User: A tyrosine at the very end of the target chain marks one edge of this binding site. The target is the beta-1,4-galactosyltransferase enhancer from the Terrabacteria group, and the binder is a 68-residue minibinder.

Target sequence: MVHKRKPRLCFVSSSGGHWEQLQKLLPLAEKYEGFFVTEKTQFETPRAKYFMKQTDLKDKFMVPKMIVNSARALVIWIKERPDFIITTGTMVAYPFYLLAVLFHKKFIFIETFGRANMPTEAGKKMEKHSDLFIVQWESQKKFYTKAIYGGCLY

Starting binder: LQELYDREVRRIEAEGDAWRRRAEAEAGSEEELRRVRDQNILMLIEHFFKLHVRMRELAEAQAAAGHN

Predicted complex (target, then binder):
């Protein structure tokens, strides 16, 4: 009897357009052992296995929500033991980015399609220790030292 | 081992970029162009997964040899 290990993949994103772009990576999740994490909203997201609190810069409870999200990320990390974190943004991914750094796992960041000629705060904060940093516009490469233009997730 | 990894990452990036540019130049419709771009991102990520698996296997083999 042969036990073979495939890489375990954590796909994480904020809700909305980030989640829609993350779904374009479904062929990878189906080919490998993958699970999805997103923000809890009023809409059903049946493909998501785990949910995080929705965060907003205007939310006065942002700090408590980030603490809860960090605790949830740690629980998910212990349960799933991912080898790769793949994200289309935004700050919901940050606890997973820190855990990937701490546990020496691989982190892949895909910058938003929605900003053709501007960086994002999430992209700037998570570029340093990203093992693969993909931008969806050639014009975004100038804002990042590690960026690769990889095409567009429509 | 780190030097090999860095070299392979650069190779994956360069080969993917070359493939994408050729496929984009040959695309005859916006739908084909869209598929090429989607496929390029998926290819980059999957090649990176395969590299990681190879590097882990090499590290494990090296550790096993060191136990003797």
């Amino acid at each position: 009897m042969v036990h073979k290990r495939k890489p375990r993949l954590c796909f994480v994103s904020s809700s909305g357009g980030h989640w829609e772009q993350l779904q374009k990576l479904l062929p990878l999740a189906e080919k490998y052992e993958g699970f999805f994490v997103t923000e809890k909203t009023q809409f059903e997201t049946p493909r998501a296995k785990y949910f995080m609190k929705q965060t907003d810069l205007k939310d006065k409870f942002m700090v408590p929500k980030m603490i809860v999200n960090s605790a949830r990320a740690l629980v998910i990390w212990i349960k799933e033991r991912p080898d790769f974190i793949i994200t289309t943004g935004t700050m919901v991914a940050y606890p997973f980015y820190l855990l990937a750094v701490l546990f020496h796992k691989k982190f892949i960041f895909i910058e938003t399609f929605g900003r053709a000629n501007m960086p994002t705060e999430a992209g700037k904060k998570m570029e340093k220790h990203s093992d693969l940093f993909i931008v969806q516009w050639e014009s975004q490469k100038k804002f990042y030292t590690k960026a690769i233009y990889g095409g567009c997730l429509y | 081992l780190q030097e090999l990894y860095d070299r392979e990452v650069r190779r994956i990036e360069a080969e993917g970029d070359a493939w994408r540019r050729r496929a984009e130049a040959e695309a005859g419709s916006e739908e084909e162009l869209r598929r090429v771009r989607d496929q390029n991102i998926l290819m980059l990520i999957e090649h990176f997964f395969k590299l990681h698996v190879r590097m882990r296997e090499l590290a494990e083999a090296q550790a096993a040899a060191g136990h003797n």

How do they fit together?

Reply: The structures and binding effects here are all model predictions, so experiments might show something different. The binder's second helix lies across a hydrophobic patch that includes target Leu28, Phe84 and Ile108, and runs alongside the loop ending in target Tyr154. Its first helix reaches target Glu138, Ile148 and Tyr149.

User: What does L42V do in the binder's second helix?

Reply: Predicted affinity is about the same, so the starting design stays. Binder Leu42 rests against target Leu25 and Leu28, while the shorter valine keeps only Leu28. The mutant also loses hydrogen bonds to target Tyr154, but binder Leu44 picks up target Ile148, which may compensate.

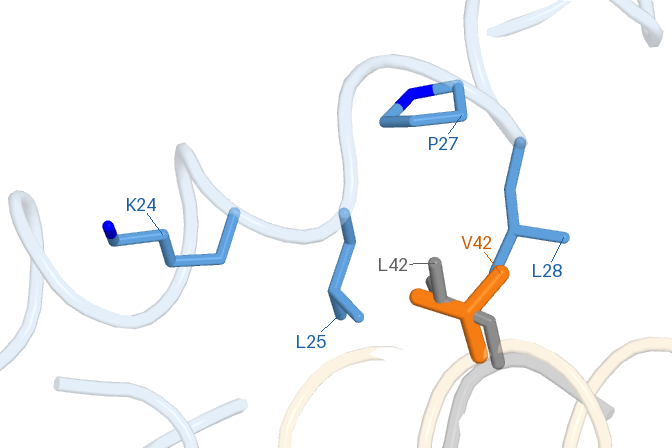
L42V, with the old side chain in gray, the new one in orange, and target Lys24, Leu25, Pro27 and Leu28 in blue. The close-ups each come from a single predicted structure, whose polar contacts are dashed; the text counts only contacts that most of the models share.

User: And V53F, farther along that helix?

Reply: The predicted effect is neutral, and the replacement is not kept. Binder Val53 only grazes target Pro7, whereas phenylalanine lies against both Pro7 and Phe84. Covering more surface does not necessarily improve a design.

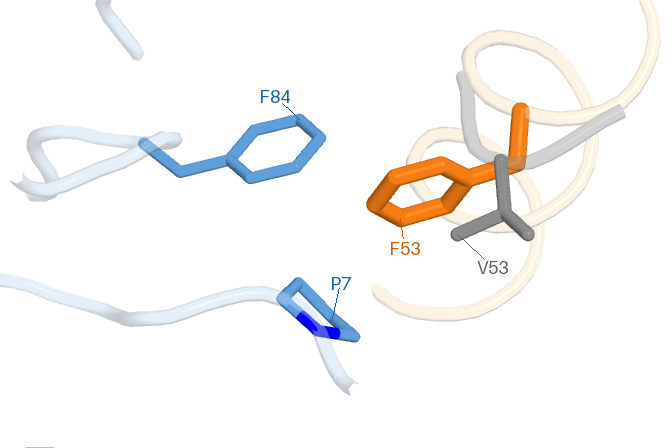
V53F beside target Pro7 and Phe84.

User: What about reversing a charge with D38K?

Reply: It brings a large predicted gain, and this mutant becomes the best design so far. Binder Asp38, in the second helix, hydrogen-bonds to the backbone of target Tyr154. Lysine instead lies against target Lys24 and Leu153, and the backbones of binder Lys38 and Arg37 both hydrogen-bond to that of target Cys152, while Arg37 lets go of Tyr154. No new salt bridge appears, so the benefit may come from seating the target's terminal loop better against the helix.

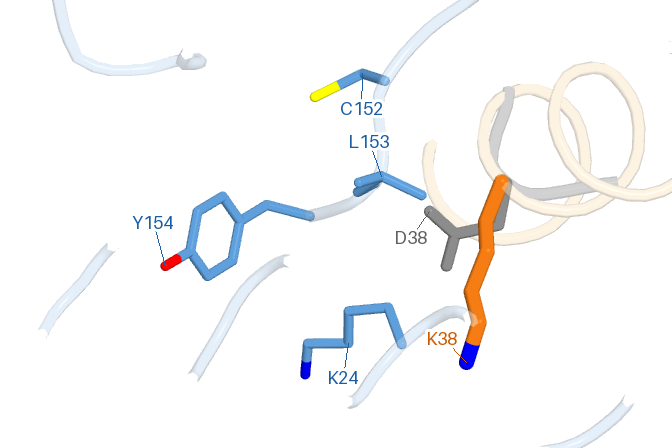
D38K with target Lys24, Cys152, Leu153 and Tyr154.

User: With Lys38 in place, what does I45L do?

Reply: The modelled interaction gets stronger, so I45L is carried forward too. In the D38K design, binder Ile45 touches target Leu28 and Ile134 from the middle of the second helix. Leucine keeps Leu28 and trades Ile134 for Leu25 and Ile108. It is the same size but branches farther from the backbone, which probably suits this hydrophobic hollow, even though binder Phe48 loses contact with target Phe84, Ile108 and Asp131.

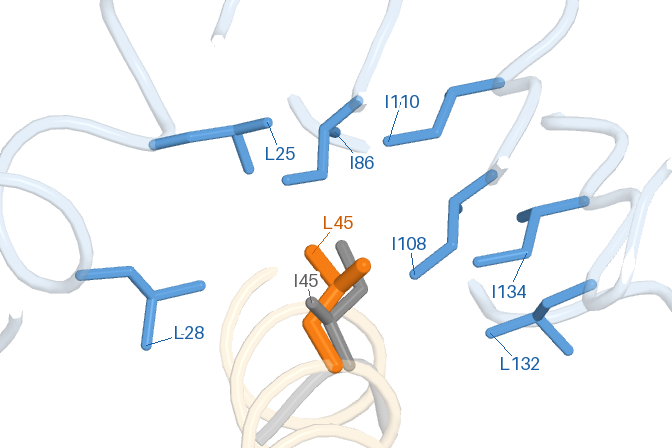
I45L among target Leu25, Leu28, Ile108 and Ile134.

User: How does R34E fare, near the start of the second helix?

Reply: Predicted affinity is lower, so binder Arg34 stays. Both side chains lean on target Tyr154, and binder Phe48 regains target Phe84 and Asp131 in the mutant. These contacts do not explain the loss.

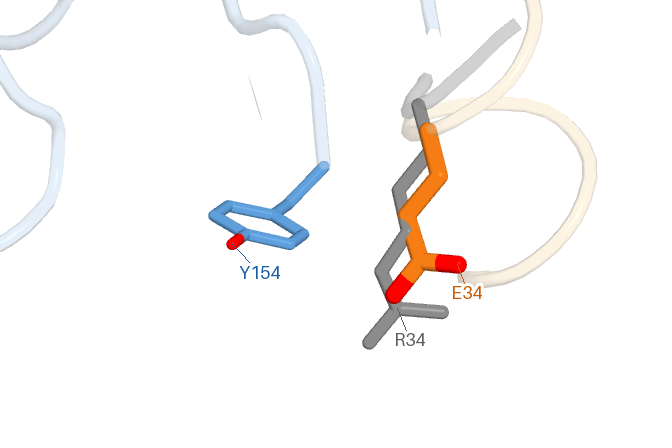
R34E next to target Tyr154.

User: What happens with H52Q?

Reply: This replacement is computed to be unfavorable and is dropped. Binder His52, on the second helix, sits against target Asp83 and Phe84. Glutamine keeps Phe84 but exchanges Asp83 for Lys106, and binder Asn40 loses its hydrogen bond to the backbone of target Gly150. A flat ring may fit this edge of the patch better than a flexible amide.

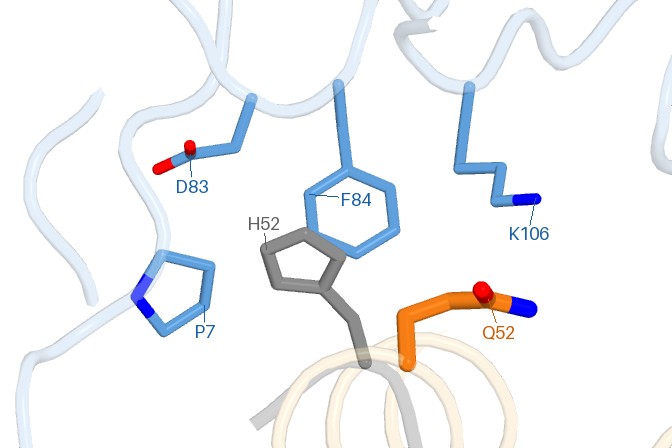
H52Q with target Asp83, Phe84 and Lys106.

User: And F49N, about a turn earlier?

Reply: The predicted loss is large, and binder Phe49 stays. Its ring nestles among target Leu9, Leu28, Tyr32, Phe84 and Ile86. Asparagine hydrogen-bonds to Tyr32 and still touches Phe84, but leaves the aliphatic residues behind. A small polar group is probably a poor exchange for a ring that fills a hydrophobic pocket.

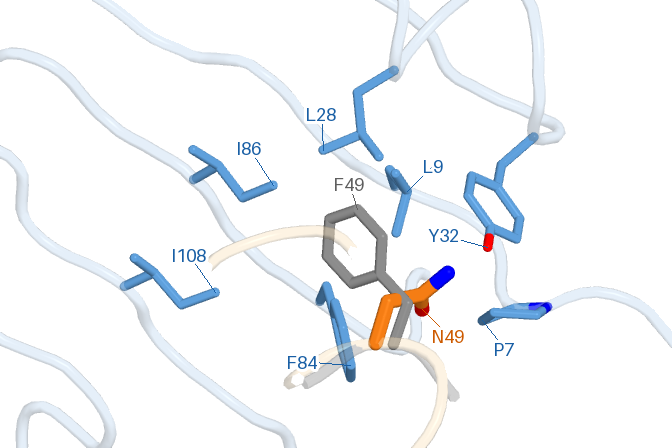
F49N among target Leu9, Leu28, Tyr32, Phe84 and Ile86.

User: What does an aromatic ring do at binder position 45, as in L45Y?

Reply: Predicted affinity is far lower, so leucine remains. Binder Leu45 fits against target Leu25, Leu28 and Ile108, but the tyrosine mutant cannot be placed reliably, leaving its contacts unknown. The ring may be too bulky, and its hydroxyl would be costly to bury.

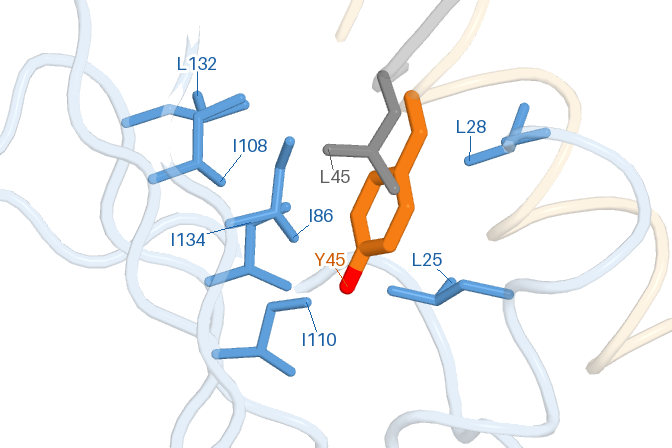
L45Y with target Leu25, Leu28, Ile108 and Ile110.

User: And L45W?

Reply: The predicted effect is again strongly negative, and the mutant is set aside. No dependable binding arrangement emerges to compare with leucine's. Tryptophan is largely hydrophobic and has no hydroxyl, so the simplest inference from both aromatic mutants is that space here is limited.

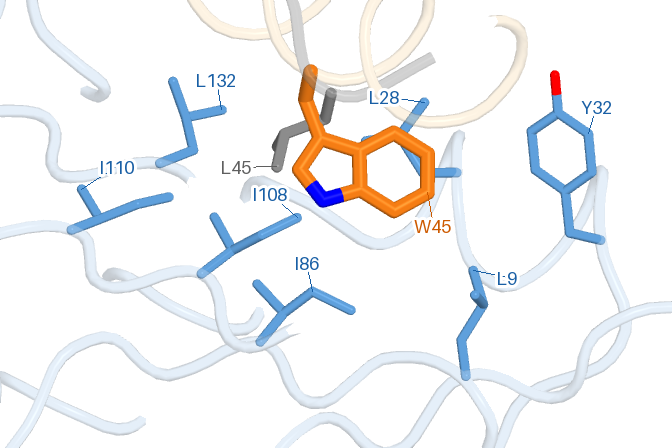
L45W with target Leu28, Ile86, Ile108 and Ile110.

User: Over on the binder's first helix, what does Y5K do?

Reply: The modelled interaction gets much weaker, so binder Tyr5 is retained. Its ring lies along target Lys106. Lysine forms a salt bridge with target Asp131 but also brings a positive charge close to Lys106. Elsewhere, binder Glu13 gains a salt bridge to target Lys141, and binder Asn40 loses its hydrogen bond to target Gly150. Repulsion and lost ring packing plausibly outweigh the new charge pairs.

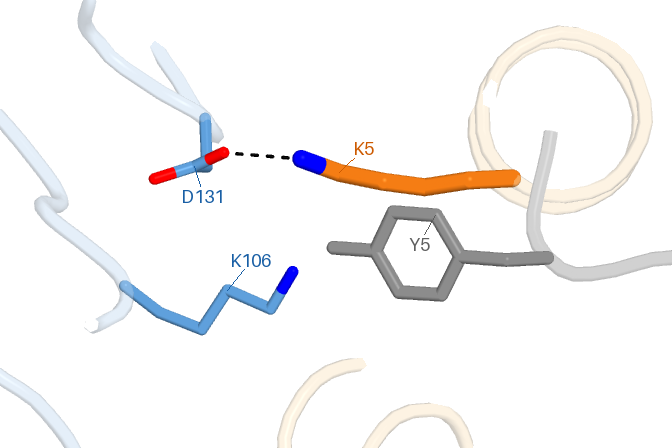
Y5K near target Lys106 and Asp131.

User: What about E57R, late in the second helix?

Reply: There is no clear predicted change, and the best design so far stands. Binder Glu57 has no lasting contact with the target. Arginine comes near the similarly charged target Arg5, apparently at little cost, perhaps because water screens the charges at this rim.

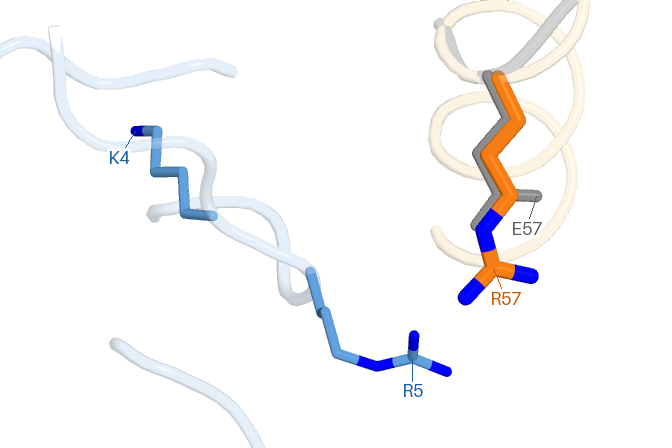
E57R near target Lys4 and Arg5.

User: How does R37Q compare?

Reply: It is computed to be roughly neutral and is not adopted. Binder Arg37, on the second helix, lies over target Gly151 and Cys152, with a backbone hydrogen bond to the latter. Glutamine still touches Gly151 and bonds to the Cys152 backbone, and it adds a hydrogen bond to target Tyr149. However, binder Lys38 loses its own bond to Cys152, so the changes may cancel.

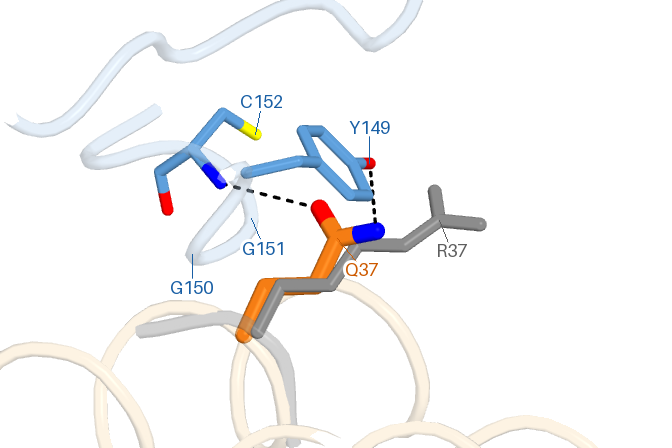
R37Q along target Tyr149, Gly150, Gly151 and Cys152.

User: Back at binder position 49, what does F49I do?

Reply: It gives a predicted loss, so phenylalanine stays. Isoleucine keeps target Leu9, Leu28, Tyr32 and Phe84 and adds Pro7, but misses Ile86. Binder Leu42 also slips off target Leu28. The shorter, branched side chain seems to have suitable chemistry without the ring's reach.

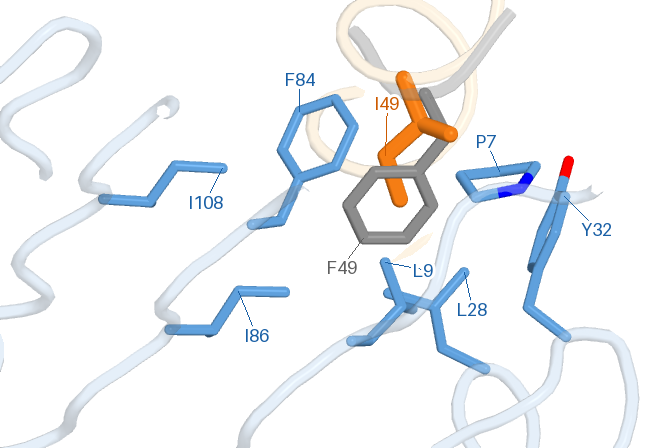
F49I among target Pro7, Leu9, Leu28, Tyr32, Phe84 and Ile86.

User: And V53M?

Reply: The predicted effect is negative, and binder Val53 remains. In this design valine rests on target Pro7, and methionine extends that contact to target Arg5. The contacts offer no clear cause, and size alone is unlikely to be one, since phenylalanine is tolerated here in the starting design.

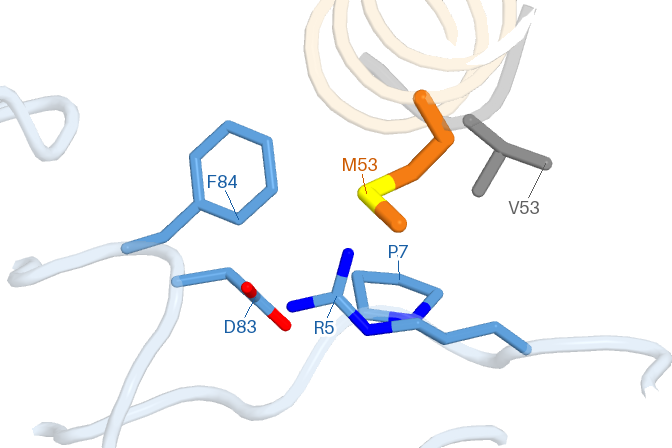
V53M beside target Arg5 and Pro7.

User: What comes of E57T?

Reply: Predicted affinity is essentially unchanged, so binder Glu57 stays. Neither glutamate nor threonine holds a steady contact with the target. With negative, positive and neutral side chains faring alike, this position appears to contribute little.

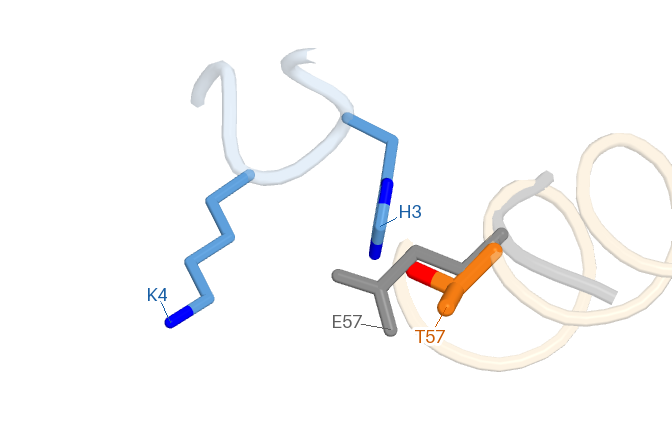
E57T near target His3 and Lys4.

User: How about F49M?

Reply: The modelled interaction gets weaker, and the replacement is left out. Methionine reaches target Leu9, Leu28, Tyr32 and Phe84, as the ring does, but not Ile86. Every replacement of binder Phe49 loses that contact, and the polar one fares worst, suggesting that both filling the pocket and keeping it nonpolar matter.

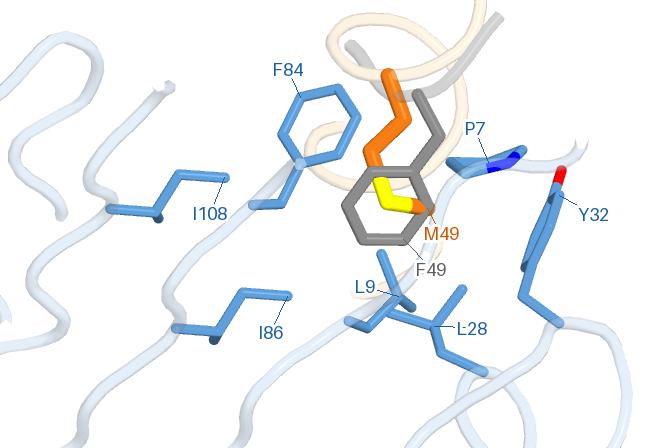
F49M among target Leu9, Leu28, Tyr32, Phe84 and Ile86.

User: What does the same replacement do next door, as F48M?

Reply: Predicted affinity is higher, and F48M joins D38K and I45L in the best design so far. With Leu45 present, binder Phe48 rests only on target Leu132. Methionine instead meets target Phe84, Ile108 and Asp131. Binder Tyr5 also gains a hydrogen bond to Asp131, while binder Leu44 and Leu45 reach target Gly150 and Ile110, respectively. A flexible hydrophobic chain may settle here more easily than a rigid ring.

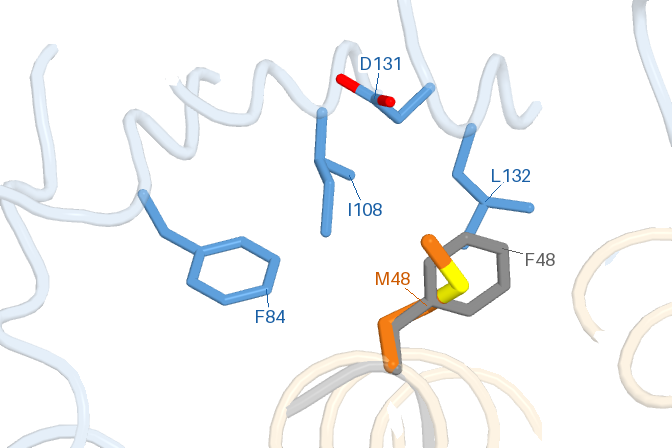
F48M with target Phe84, Ile108, Asp131 and Leu132.

User: From there, what does M48Q do?

Reply: It is computed to be highly unfavorable, so binder Met48 stays. Glutamine only brushes target Phe84, Ile108, Asp131 and Leu132. Binder Tyr5 switches its hydrogen bond from target Asp131 to Lys106, and binder Lys50 comes near the like charge of target Lys31. Glutamine and methionine are similar in length, which points to polarity as the likely problem.

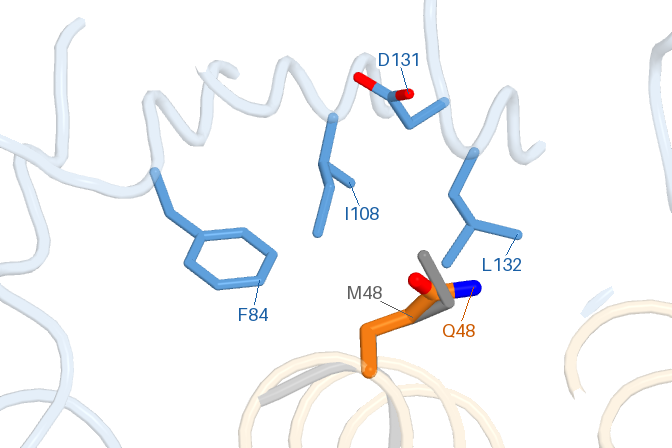
M48Q with target Phe84, Ile108, Asp131 and Leu132.

User: Which design ranks best overall?

Reply: The mutant combining D38K, I45L and F48M. Its predicted affinity is far higher than that of the start, and its interface is modelled with confidence.

Final binder: LQELYDREVRRIEAEGDAWRRRAEAEAGSEEELRRVRKQNILMLLEHMFKLHVRMRELAEAQAAAGHN

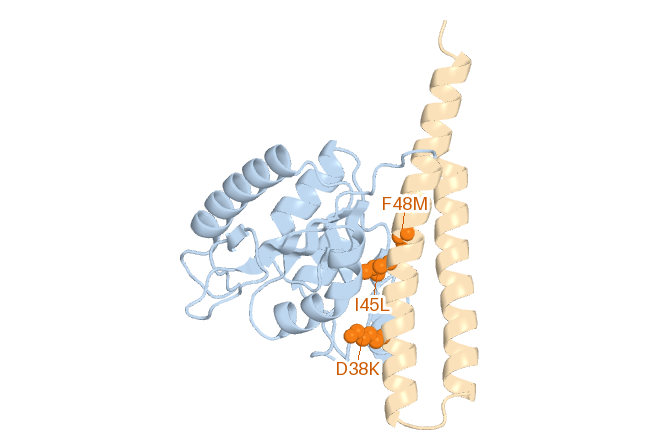
The whole final complex, with the target in pale blue, the binder in pale orange, and binder Lys38, Leu45 and Met48 as orange spheres.

User: So what does this target want from a binder?

Reply: The predictions favor a helix with a closely fitted hydrophobic face: binder Leu45 against target Leu25, Leu28 and Ile108, a flexible Met48 against target Phe84 and Ile108, and an aromatic Phe49 reaching target Ile86. Along the target's terminal loop, they favor binder Lys38 over aspartate, with backbone hydrogen bonds to target Cys152, and binder Arg34 over glutamate. Around the patch they prefer rings, with binder Tyr5 on target Lys106 and binder His52 on target Asp83 and Phe84.

On the binder, the predictions argue against large aromatics at position 45, polar amides at 48, 49 or 52, lysine at 5 and methionine at 53, and even isoleucine or methionine falls short at 49. Positions 37, 42 and 57 tolerate the replacements tried, with no predicted gain.